# Reading a nanobody interface on a helix-turn-helix protein

The target was a helix-turn-helix (HTH) domain-containing protein from the archaeal family Haloferacaceae, and the sequence used may be just one domain of it. Its binding site was mostly helical, with hydrophobic side chains set among glutamates, lysines and serines.

Target sequence: MTRNRDEEGKFTELTTSESVLKILENSDDPVMTATEIADKLDVSRDTVGRKLAQLAEVDKVGRKEVGARSVVWWIK

The binder was a nanobody, a single antibody domain, which began as this sequence: QLQLVESGGGLVQAGGSLRLSCTASGSTDGMGWFRQGPGKEREFVAYIEYSLGSIYYADSVKGRFTISRDNAKNTLYLQMNSLKSEDTAVYYCAAAVLVGVGPYPVWGKGTRVTVSS

In silico complex, binder last:
Amino acid sequence: MTRNRDEEGKFTELTTSESVLKILENSDDPVMTATEIADKLDVSRDTVGRKLAQLAEVDKVGRKEVGARSVVWWIK
Amino acid sequence: QLQLVESGGGLVQAGGSLRLSCTASGSTDGMGWFRQGPGKEREFVAYIEYSLGSIYYADSVKGRFTISRDNAKNTLYLQMNSLKSEDTAVYYCAAAVLVGVGPYPVWGKGTRVTVSS
């Protein structure tokens, strides 16, 4: 990585929710987990989880608990 | 082929105000402002995240700068009040473009702001 760390890291942080939506829009699967999204973005699962919760608050994604410890998300 | 055109820069006295504009030639996924002062690396100023509608500011400009947009004109604004000499910089408009593996920045050419005492 030869990028300006402050500039590039800040830009990535600022654009994560748009990237999350794009991944869900382009997915062949009807739902995805936060871990799957985080792996595709190379962003921490905690960051993706926060952004998904925020997107759900504004009704841009759906959320469902499945099984004992799993949550799936989809584009609305 | 997205292009960003900034305007509104100039020379202003400390304590004064200036409004920067940035017009995008097409749709973007978010837009904001960065700046590069003399001898410094480019730093974040303000950003609008379009998906959530969230607005972010650098601590150094909070309360003095206001970012806004006019969707009909594809134009981003930065209202800068209570300007200080340390605000002297080239201000760059930036846009987020989601292509392939993730977002990358598109930058304008910049507009110079000089704050004199």
């Amino acid at each position: 990585m030869t990028r300006n760390r402050d500039e590039e890291g800040k830009f990535t942080e600022l654009t994560t929710s748009e990237s999350v939506l794009k991944i869900l829009e382009n997915s062949d699967d009807p739902v995805m987990t936060a871990t799957e999204i985080a792996d595709k973005l190379d962003v921490s699962r905690d960051t993706v989880g926060r952004k998904l919760a925020q997107l759900a608050e504004v009704d841009k994604v759906g959320r469902k608990e499945v099984g004992a410890r799993s949550v799936v998300w989809w584009i609305k | 082929q997205l292009q960003l055109v900034e305007s509104g820069g100039g020379l202003v006295q400390a304590g004064g105000s200036l409004r920067l504009s940035c017009t995008a030639s097409g749709s973007t996924d978010g837009m904001g402002w960065f700046r590069q002062g003399p001898g410094k690396e480019r730093e974040f100023v303000a950003y609008i995240e379009y998906s959530l509608g969230s607005i972010y500011y650098a601590d150094s400009v909070k309360g003095r700068f206001t970012i806004s947009r006019d969707n009909a004109k594809n134009t981003l604004y930065l209202q800068m009040n209570s300007l200080k000499s340390e605000d002297t910089a080239v201000y760059y408009c930036a846009a987020a473009v989601l292509v392939g593996v993730g977002p990358y920045p598109v930058w304008g050419k910049g507009t110079r702001v000089t704050v004199s005492s």

All structures and changes in binding described here were computed predictions, not laboratory measurements. Residues are numbered sequentially along each chain, without an antibody numbering scheme. In each round, a script chose one or two mutations, and the variant was ranked against the parent sequence, meaning the best design up to that point.

## The surface from target Phe11 to Glu18

Round 1 changed aspartate 29 to lysine and glutamate 49 to leucine in the binder. Under these mutations, predicted binding was worse. Binder Asp29 had rested against target Glu18, while binder Glu49, also near that glutamate, had made a hydrogen bond to target Ser17 and a salt bridge to Lys51. The variant could not be placed reliably, but losing those polar links may have outweighed any relief from having fewer negative charges together.

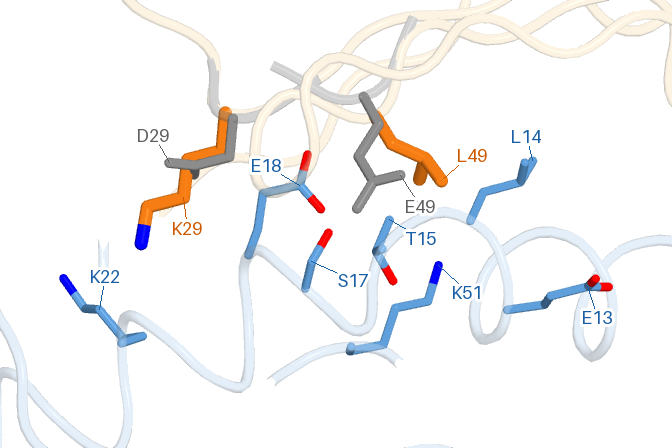
Aspartate 29 to lysine and glutamate 49 to leucine, laid onto the parent's pose near target Ser17, Glu18 and Lys51, with old side chains gray, new ones orange and target residues blue. Each close-up shows one of several predicted models, with close polar atoms joined by dashes; the discussion ignores those that don't recur across predictions.

Round 2 took tyrosine 47 to tryptophan. Carrying this mutation, the binder was predicted to attach far more firmly. The tyrosine had leaned on target Leu14 alone. Tryptophan reached both Phe11 and Leu14 and formed a hydrogen bond to the Leu14 backbone. Its broad double ring and NH donor apparently suited a hydrophobic patch with an accessible backbone, even though binder Asp29 eased away from target Glu18. This variant became the parent sequence.

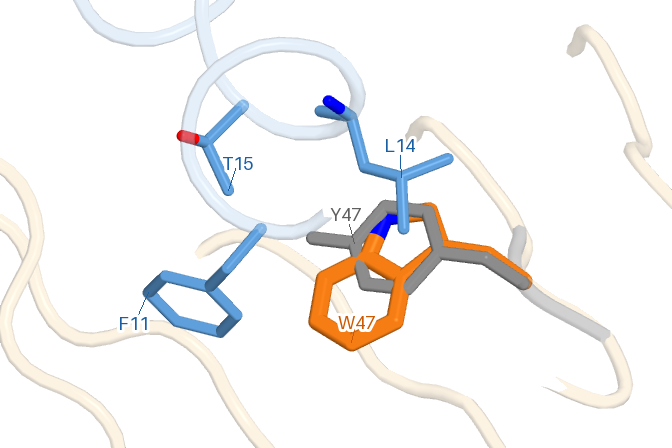
Tyrosine 47 to tryptophan, with target Phe11, Leu14 and Thr15.

Round 3 combined tryptophan 47 to methionine with glutamate 49 to isoleucine. The modelled interface was likely far worse than that of the parent sequence. The pair removed both the ring covering target Phe11 and Leu14 and the charge paired with target Lys51. No dependable complex emerged to show which loss mattered more.

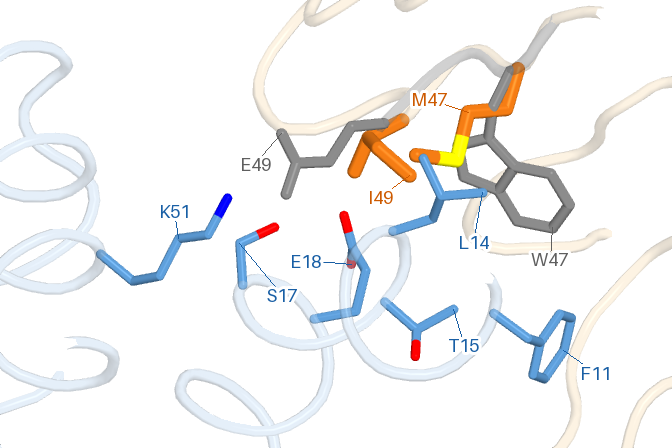
Tryptophan 47 to methionine and glutamate 49 to isoleucine, overlaid on the parent's pose beside target Phe11, Leu14, Ser17 and Lys51.

Under tryptophan 47 to serine and leucine 98 to tryptophan, in round 4, computed binding was far worse. Serine was presumably too small to span target Phe11 and Leu14, and tryptophan may have been too bulky where binder Leu98 had lain against target Glu18 and Lys22. Both ideas remained inferences, since the variant's placement was uncertain.

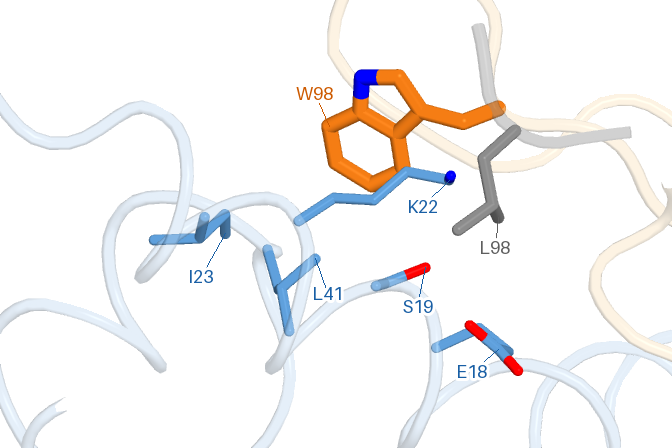
Leucine 98 to tryptophan, with target Glu18, Lys22, Ile23 and Leu41.

Round 5 changed aspartate 29 to tyrosine and alanine 96 to leucine. With this pair, the binder was expected to attach far less firmly. Binder Asp29 had only grazed target Glu18, whereas Ala96 had sat directly against target Phe11. Leucine might have crowded that ring, though there was no trustworthy structure to check.

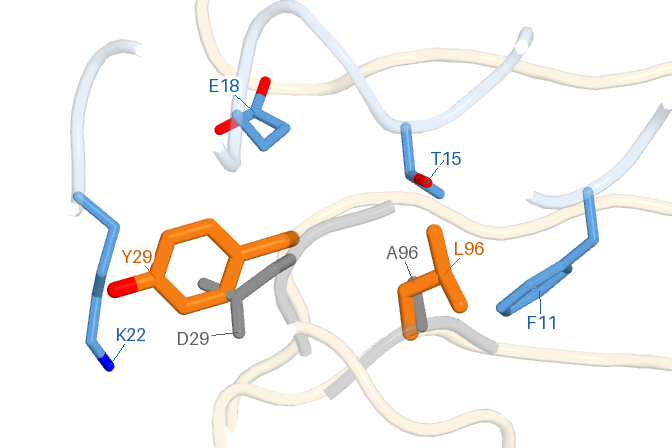
Aspartate 29 to tyrosine and alanine 96 to leucine, laid onto the parent's pose near target Phe11, Thr15 and Glu18.

For glutamate 49 to tryptophan and proline 105 to phenylalanine, in round 6, the predicted interface was likely much poorer than the parent's. Tryptophan could not replace the salt bridge to target Lys51, and phenylalanine added bulk where the compact proline had met target Phe11. Either could explain why the variant found no convincing position.

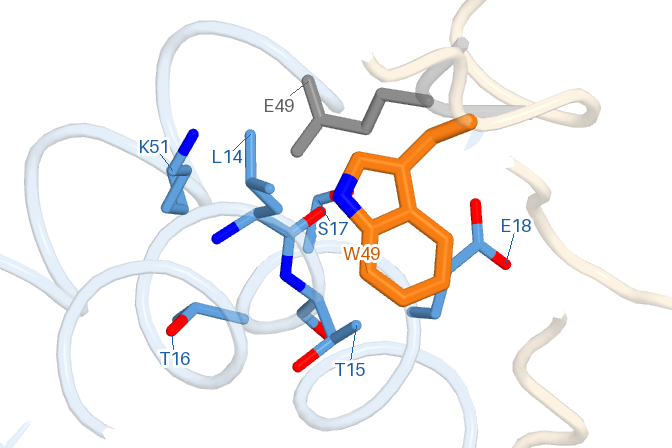
Glutamate 49 to tryptophan, overlaid on the parent's pose with target Ser17, Glu18 and Lys51.

## The rim and the binder's second loop

Round 7 changed glycine 100 to glutamate. Under this mutation, predicted binding was essentially unaffected. The glycine had only brushed target Lys22, and the glutamate found no lasting partner. A nearby lysine was evidently no guarantee of a salt bridge, and the parent sequence kept its glycine.

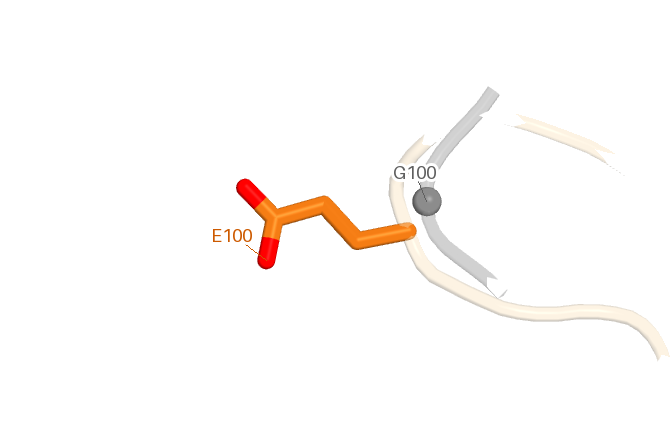
Glycine 100 to glutamate, with no target residue near enough to be drawn.

Carrying aspartate 29 to glycine and alanine 95 to serine, the round 8 binder was predicted to hold less firmly. Before and after, these positions made only glancing contact with target Glu18 and Phe11, respectively. The variant even gained interactions elsewhere, including a hydrogen bond from binder Tyr56 to target Lys51, so the contacts did not explain the decline.

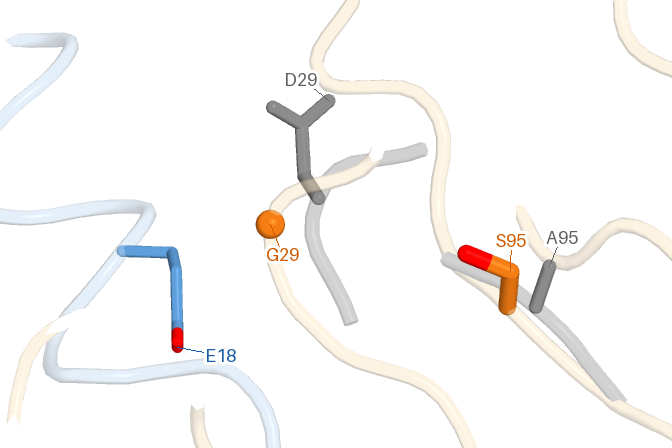
Aspartate 29 to glycine and alanine 95 to serine, with target Glu18.

Round 9 paired aspartate 29 to lysine with serine 51 to methionine. The computed interface was likely worse than that of the parent sequence. Binder Lys29 settled against target Glu18, and Met51 touched target Glu18, Leu21 and Leu55. However, the serine's hydrogen bonds to target Ser17 and Glu18 disappeared, as did the backbone hydrogen bond between binder Tyr50 and target Glu18. The added nonpolar contact probably failed to repay that loss, although the lysine may have contributed too.

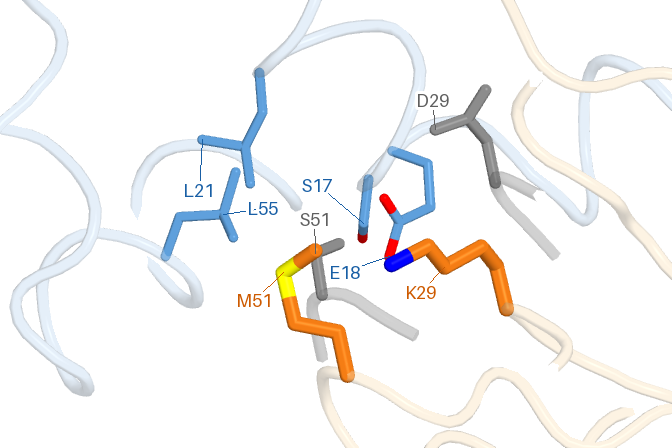
Serine 51 to methionine and aspartate 29 to lysine, with target Ser17, Glu18, Leu21 and Leu55.

Under leucine 52 to aspartate and proline 105 to isoleucine, in round 10, modelled binding was far worse. Binder Leu52 had nestled against target Ser17, Gln54 and Leu55, where a charged group would probably be costly to bury. The isoleucine also replaced a partner of target Phe11. The complex was too uncertain to show what either new residue did.

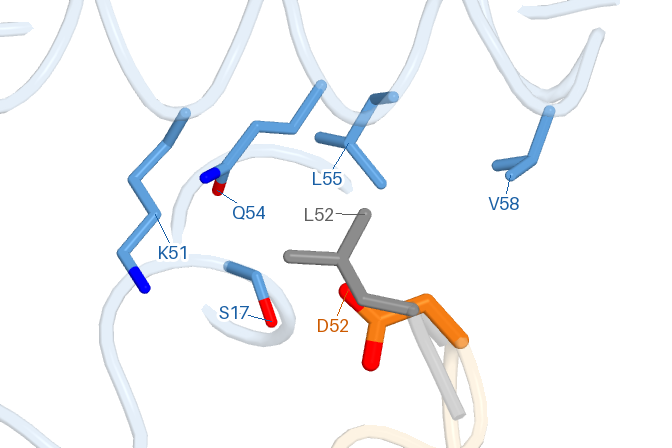
Leucine 52 to aspartate, laid onto the parent's pose near target Ser17, Gln54 and Leu55.

## The binder's third loop

Round 11 changed leucine 98 to isoleucine and glycine 102 to glutamine. Carrying both, the binder was expected to attach more firmly. Isoleucine kept the leucine's contacts with target Glu18 and Lys22, whose side chains offer nonpolar stems beneath their charged tips. Glutamine just reached target Lys40 and Leu41, whereas glycine had made no consistent contact. That extra reach may have helped, but neither mutation was tested alone. Both joined Trp47 in the parent sequence.

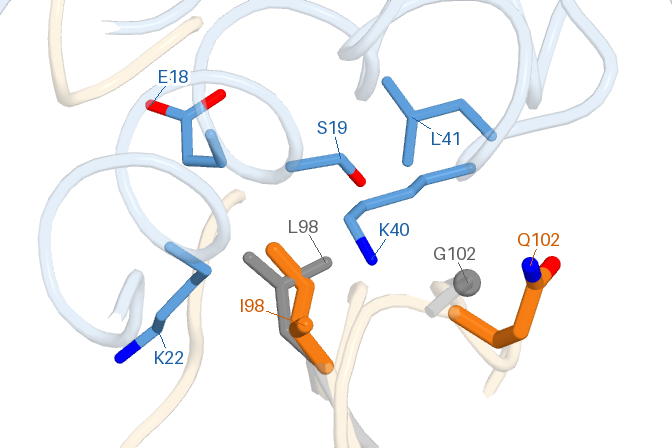
Leucine 98 to isoleucine and glycine 102 to glutamine, with target Glu18, Lys22, Lys40 and Leu41.

For proline 105 to tyrosine, in round 12, the predicted interface was likely far worse than the parent's. The proline had rested on target Phe11, and this mutation alone left the binder without a reliable placement. A large aromatic side chain may not have fitted there, or the loop may have depended on proline's restricted backbone.

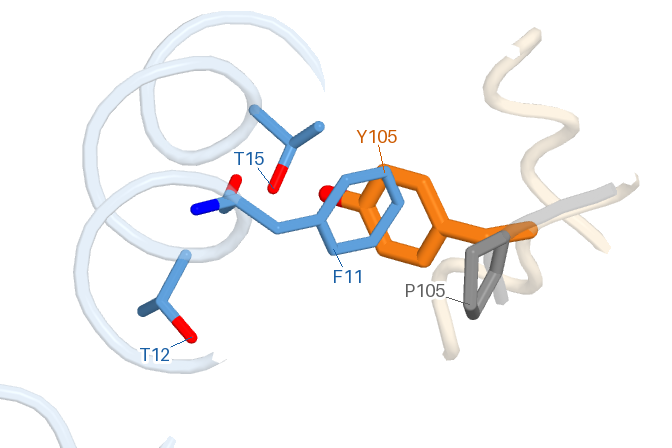
Proline 105 to tyrosine, overlaid on the parent's pose beside target Phe11, Thr12 and Thr15.

Round 13 took tyrosine 104 to aspartate. Under this mutation, computed binding was worse. Both residues merely skimmed target Phe11, and binder Asp29 and Ser51 gained contact with target Glu18, so the interface offered no clear explanation. Perhaps the tyrosine had helped support the shape of its own loop.

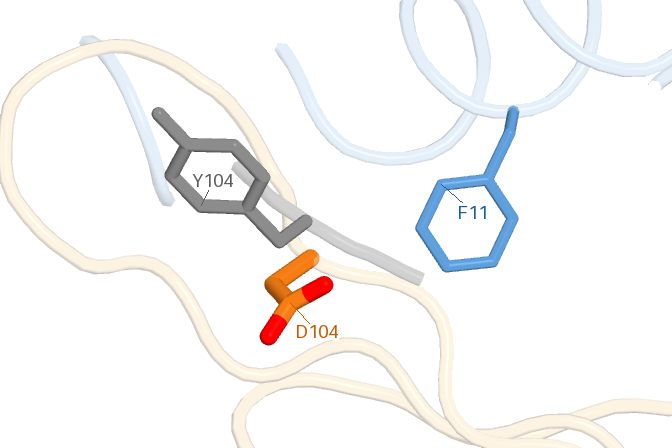
Tyrosine 104 to aspartate, with target Phe11.

## The patches around target Leu14 and Leu55

Carrying leucine 52 to tryptophan and isoleucine 98 to lysine, the round 14 binder was predicted to attach much less firmly. Tryptophan left the leucine's place against target Ser17, Gln54 and Leu55 and met Leu21 and Lys60 instead. Binder Lys98 did not maintain the contacts with target Glu18 and Lys22, and binder Glu49 lost its links to target Ser17 and Lys51. Together, these changes suggested that the binder had shifted on the target.

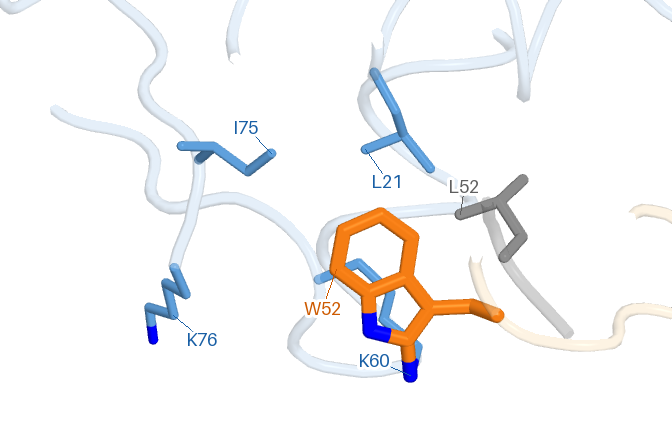
Leucine 52 to tryptophan, with the parent binder laid onto the variant's pose near target Leu21 and Lys60.

Round 15 tested tryptophan 47 to methionine alone. The modelled interface was likely far poorer than that of the parent sequence. Methionine retained target Leu14 but exchanged Phe11 for Lys10 and Glu13. Binder Glu49 came near the like charge of target Glu13, and binder Tyr50 lost its backbone hydrogen bond to target Glu18. Hydrophobicity alone seemed insufficient here, perhaps because a flexible chain could not position the surfaces as the ring had.

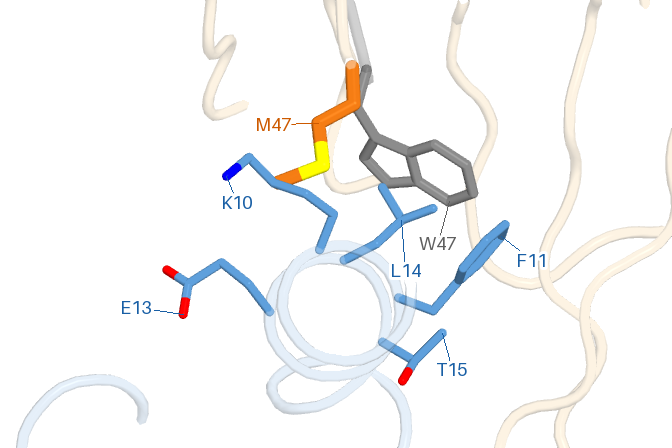
Tryptophan 47 to methionine, with target Lys10, Phe11, Glu13 and Leu14.

Under tryptophan 47 to glutamine and proline 105 to valine, in round 16, predicted binding was worse. Glutamine preserved contact with target Phe11 and Leu14 and hydrogen-bonded to the Phe11 backbone, while valine touched target Glu8 and Phe11. This partial mimicry may explain why the penalty was milder than with methionine. Still, binder Arg42 lost its salt bridge to target Glu7, and binder Phe44 came away from target Lys10 and Leu14.

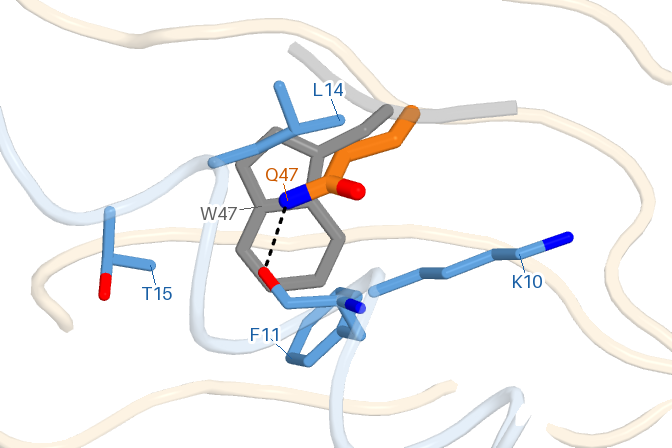
Tryptophan 47 to glutamine, with target Lys10, Phe11, Leu14 and Thr15.

Round 17 changed leucine 52 to proline. With this mutation, the binder was expected to hold far less firmly. Proline touched target Leu55 and Val58 but gave up Ser17 and Gln54. Next door, binder Ser51 lost hydrogen bonds to target Ser17 and Glu18, suggesting that proline had distorted the loop as well as shortening its reach.

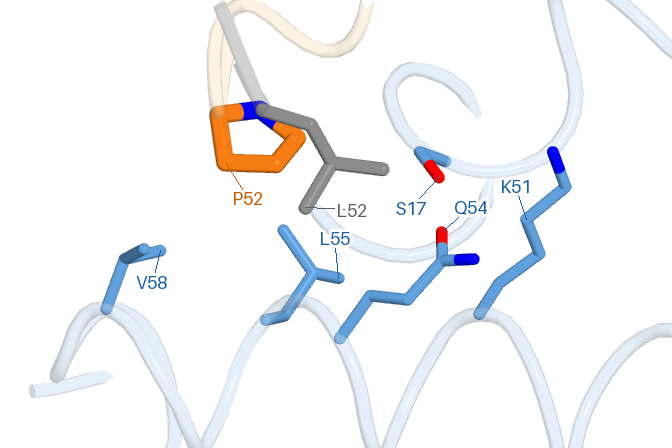
Leucine 52 to proline, with target Ser17, Gln54, Leu55 and Val58.

Round 18 combined tyrosine 56 to leucine with isoleucine 98 to leucine. The predicted interface was likely better than that of the parent sequence. Binder Leu56 touched target Leu14 more lightly than the tyrosine had, and Leu98 stayed against target Glu18 and Lys22. The gains appeared elsewhere: binder Phe34 met target Leu14, binder Val101 met target Lys22, and binder Ser51 formed a backbone hydrogen bond with target Lys60. A small resettling may thus have outweighed the lost contact between binder Glu49 and target Ser17. Both mutations were kept, their separate effects unresolved.

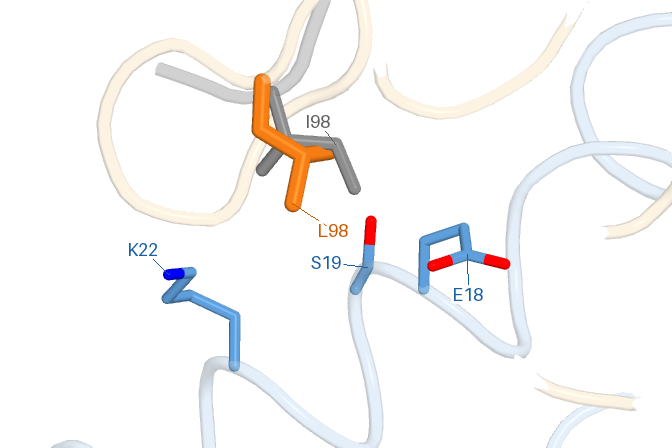
Isoleucine 98 to leucine, with target Glu18, Ser19 and Lys22.

## The interface as a whole

The round 18 variant ranked best overall, with predicted binding far better than that of the starting design. Position 98 had returned to leucine, leaving three differences: tyrosine 47 to tryptophan, tyrosine 56 to leucine and glycine 102 to glutamine.

Final sequence: QLQLVESGGGLVQAGGSLRLSCTASGSTDGMGWFRQGPGKEREFVAWIEYSLGSILYADSVKGRFTISRDNAKNTLYLQMNSLKSEDTAVYYCAAAVLVGVQPYPVWGKGTRVTVSS

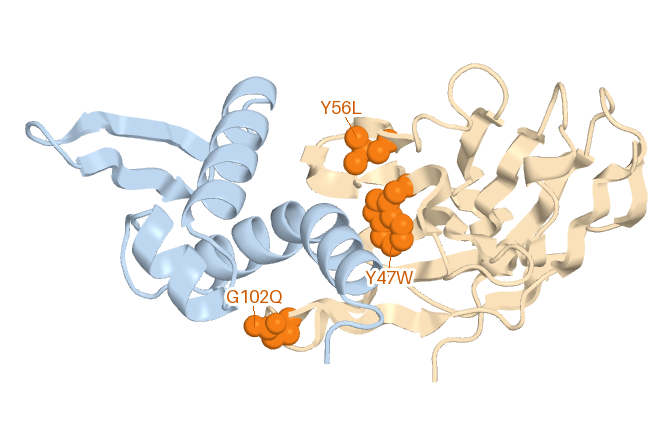
The whole final complex, with the target pale blue, the binder pale orange and the side chains that differ from the start as orange spheres.

So what did this target want from a binder? The predictions favored tryptophan at binder position 47, covering target Phe11 and Leu14 and bonding to the backbone. In the confidently modelled final complex, the binder's compact Ala96, Pro103 and Pro105 surrounded target Phe11, while its aromatic Phe34 and Phe44 met target Leu14.

Around that hydrophobic centre, the favored design had matched polar partners: a small hydroxyl at binder position 51 for target Ser17 and Glu18, an acid at binder 49 for target Lys51, and binder Arg42 for target Glu7. The predictions also favored leucine at binder 52 and either leucine or isoleucine at 98. Binder Leu56 and Gln102 were supported only as members of paired mutations.

On the binder, the predictions argued most directly against methionine at 47, proline at 52, tyrosine at 105 and, less strongly, aspartate at 104. Paired mutations also cautioned against removing the acid at 49, enlarging 51 or 96, and placing charge or a bulky ring at 52 or 98.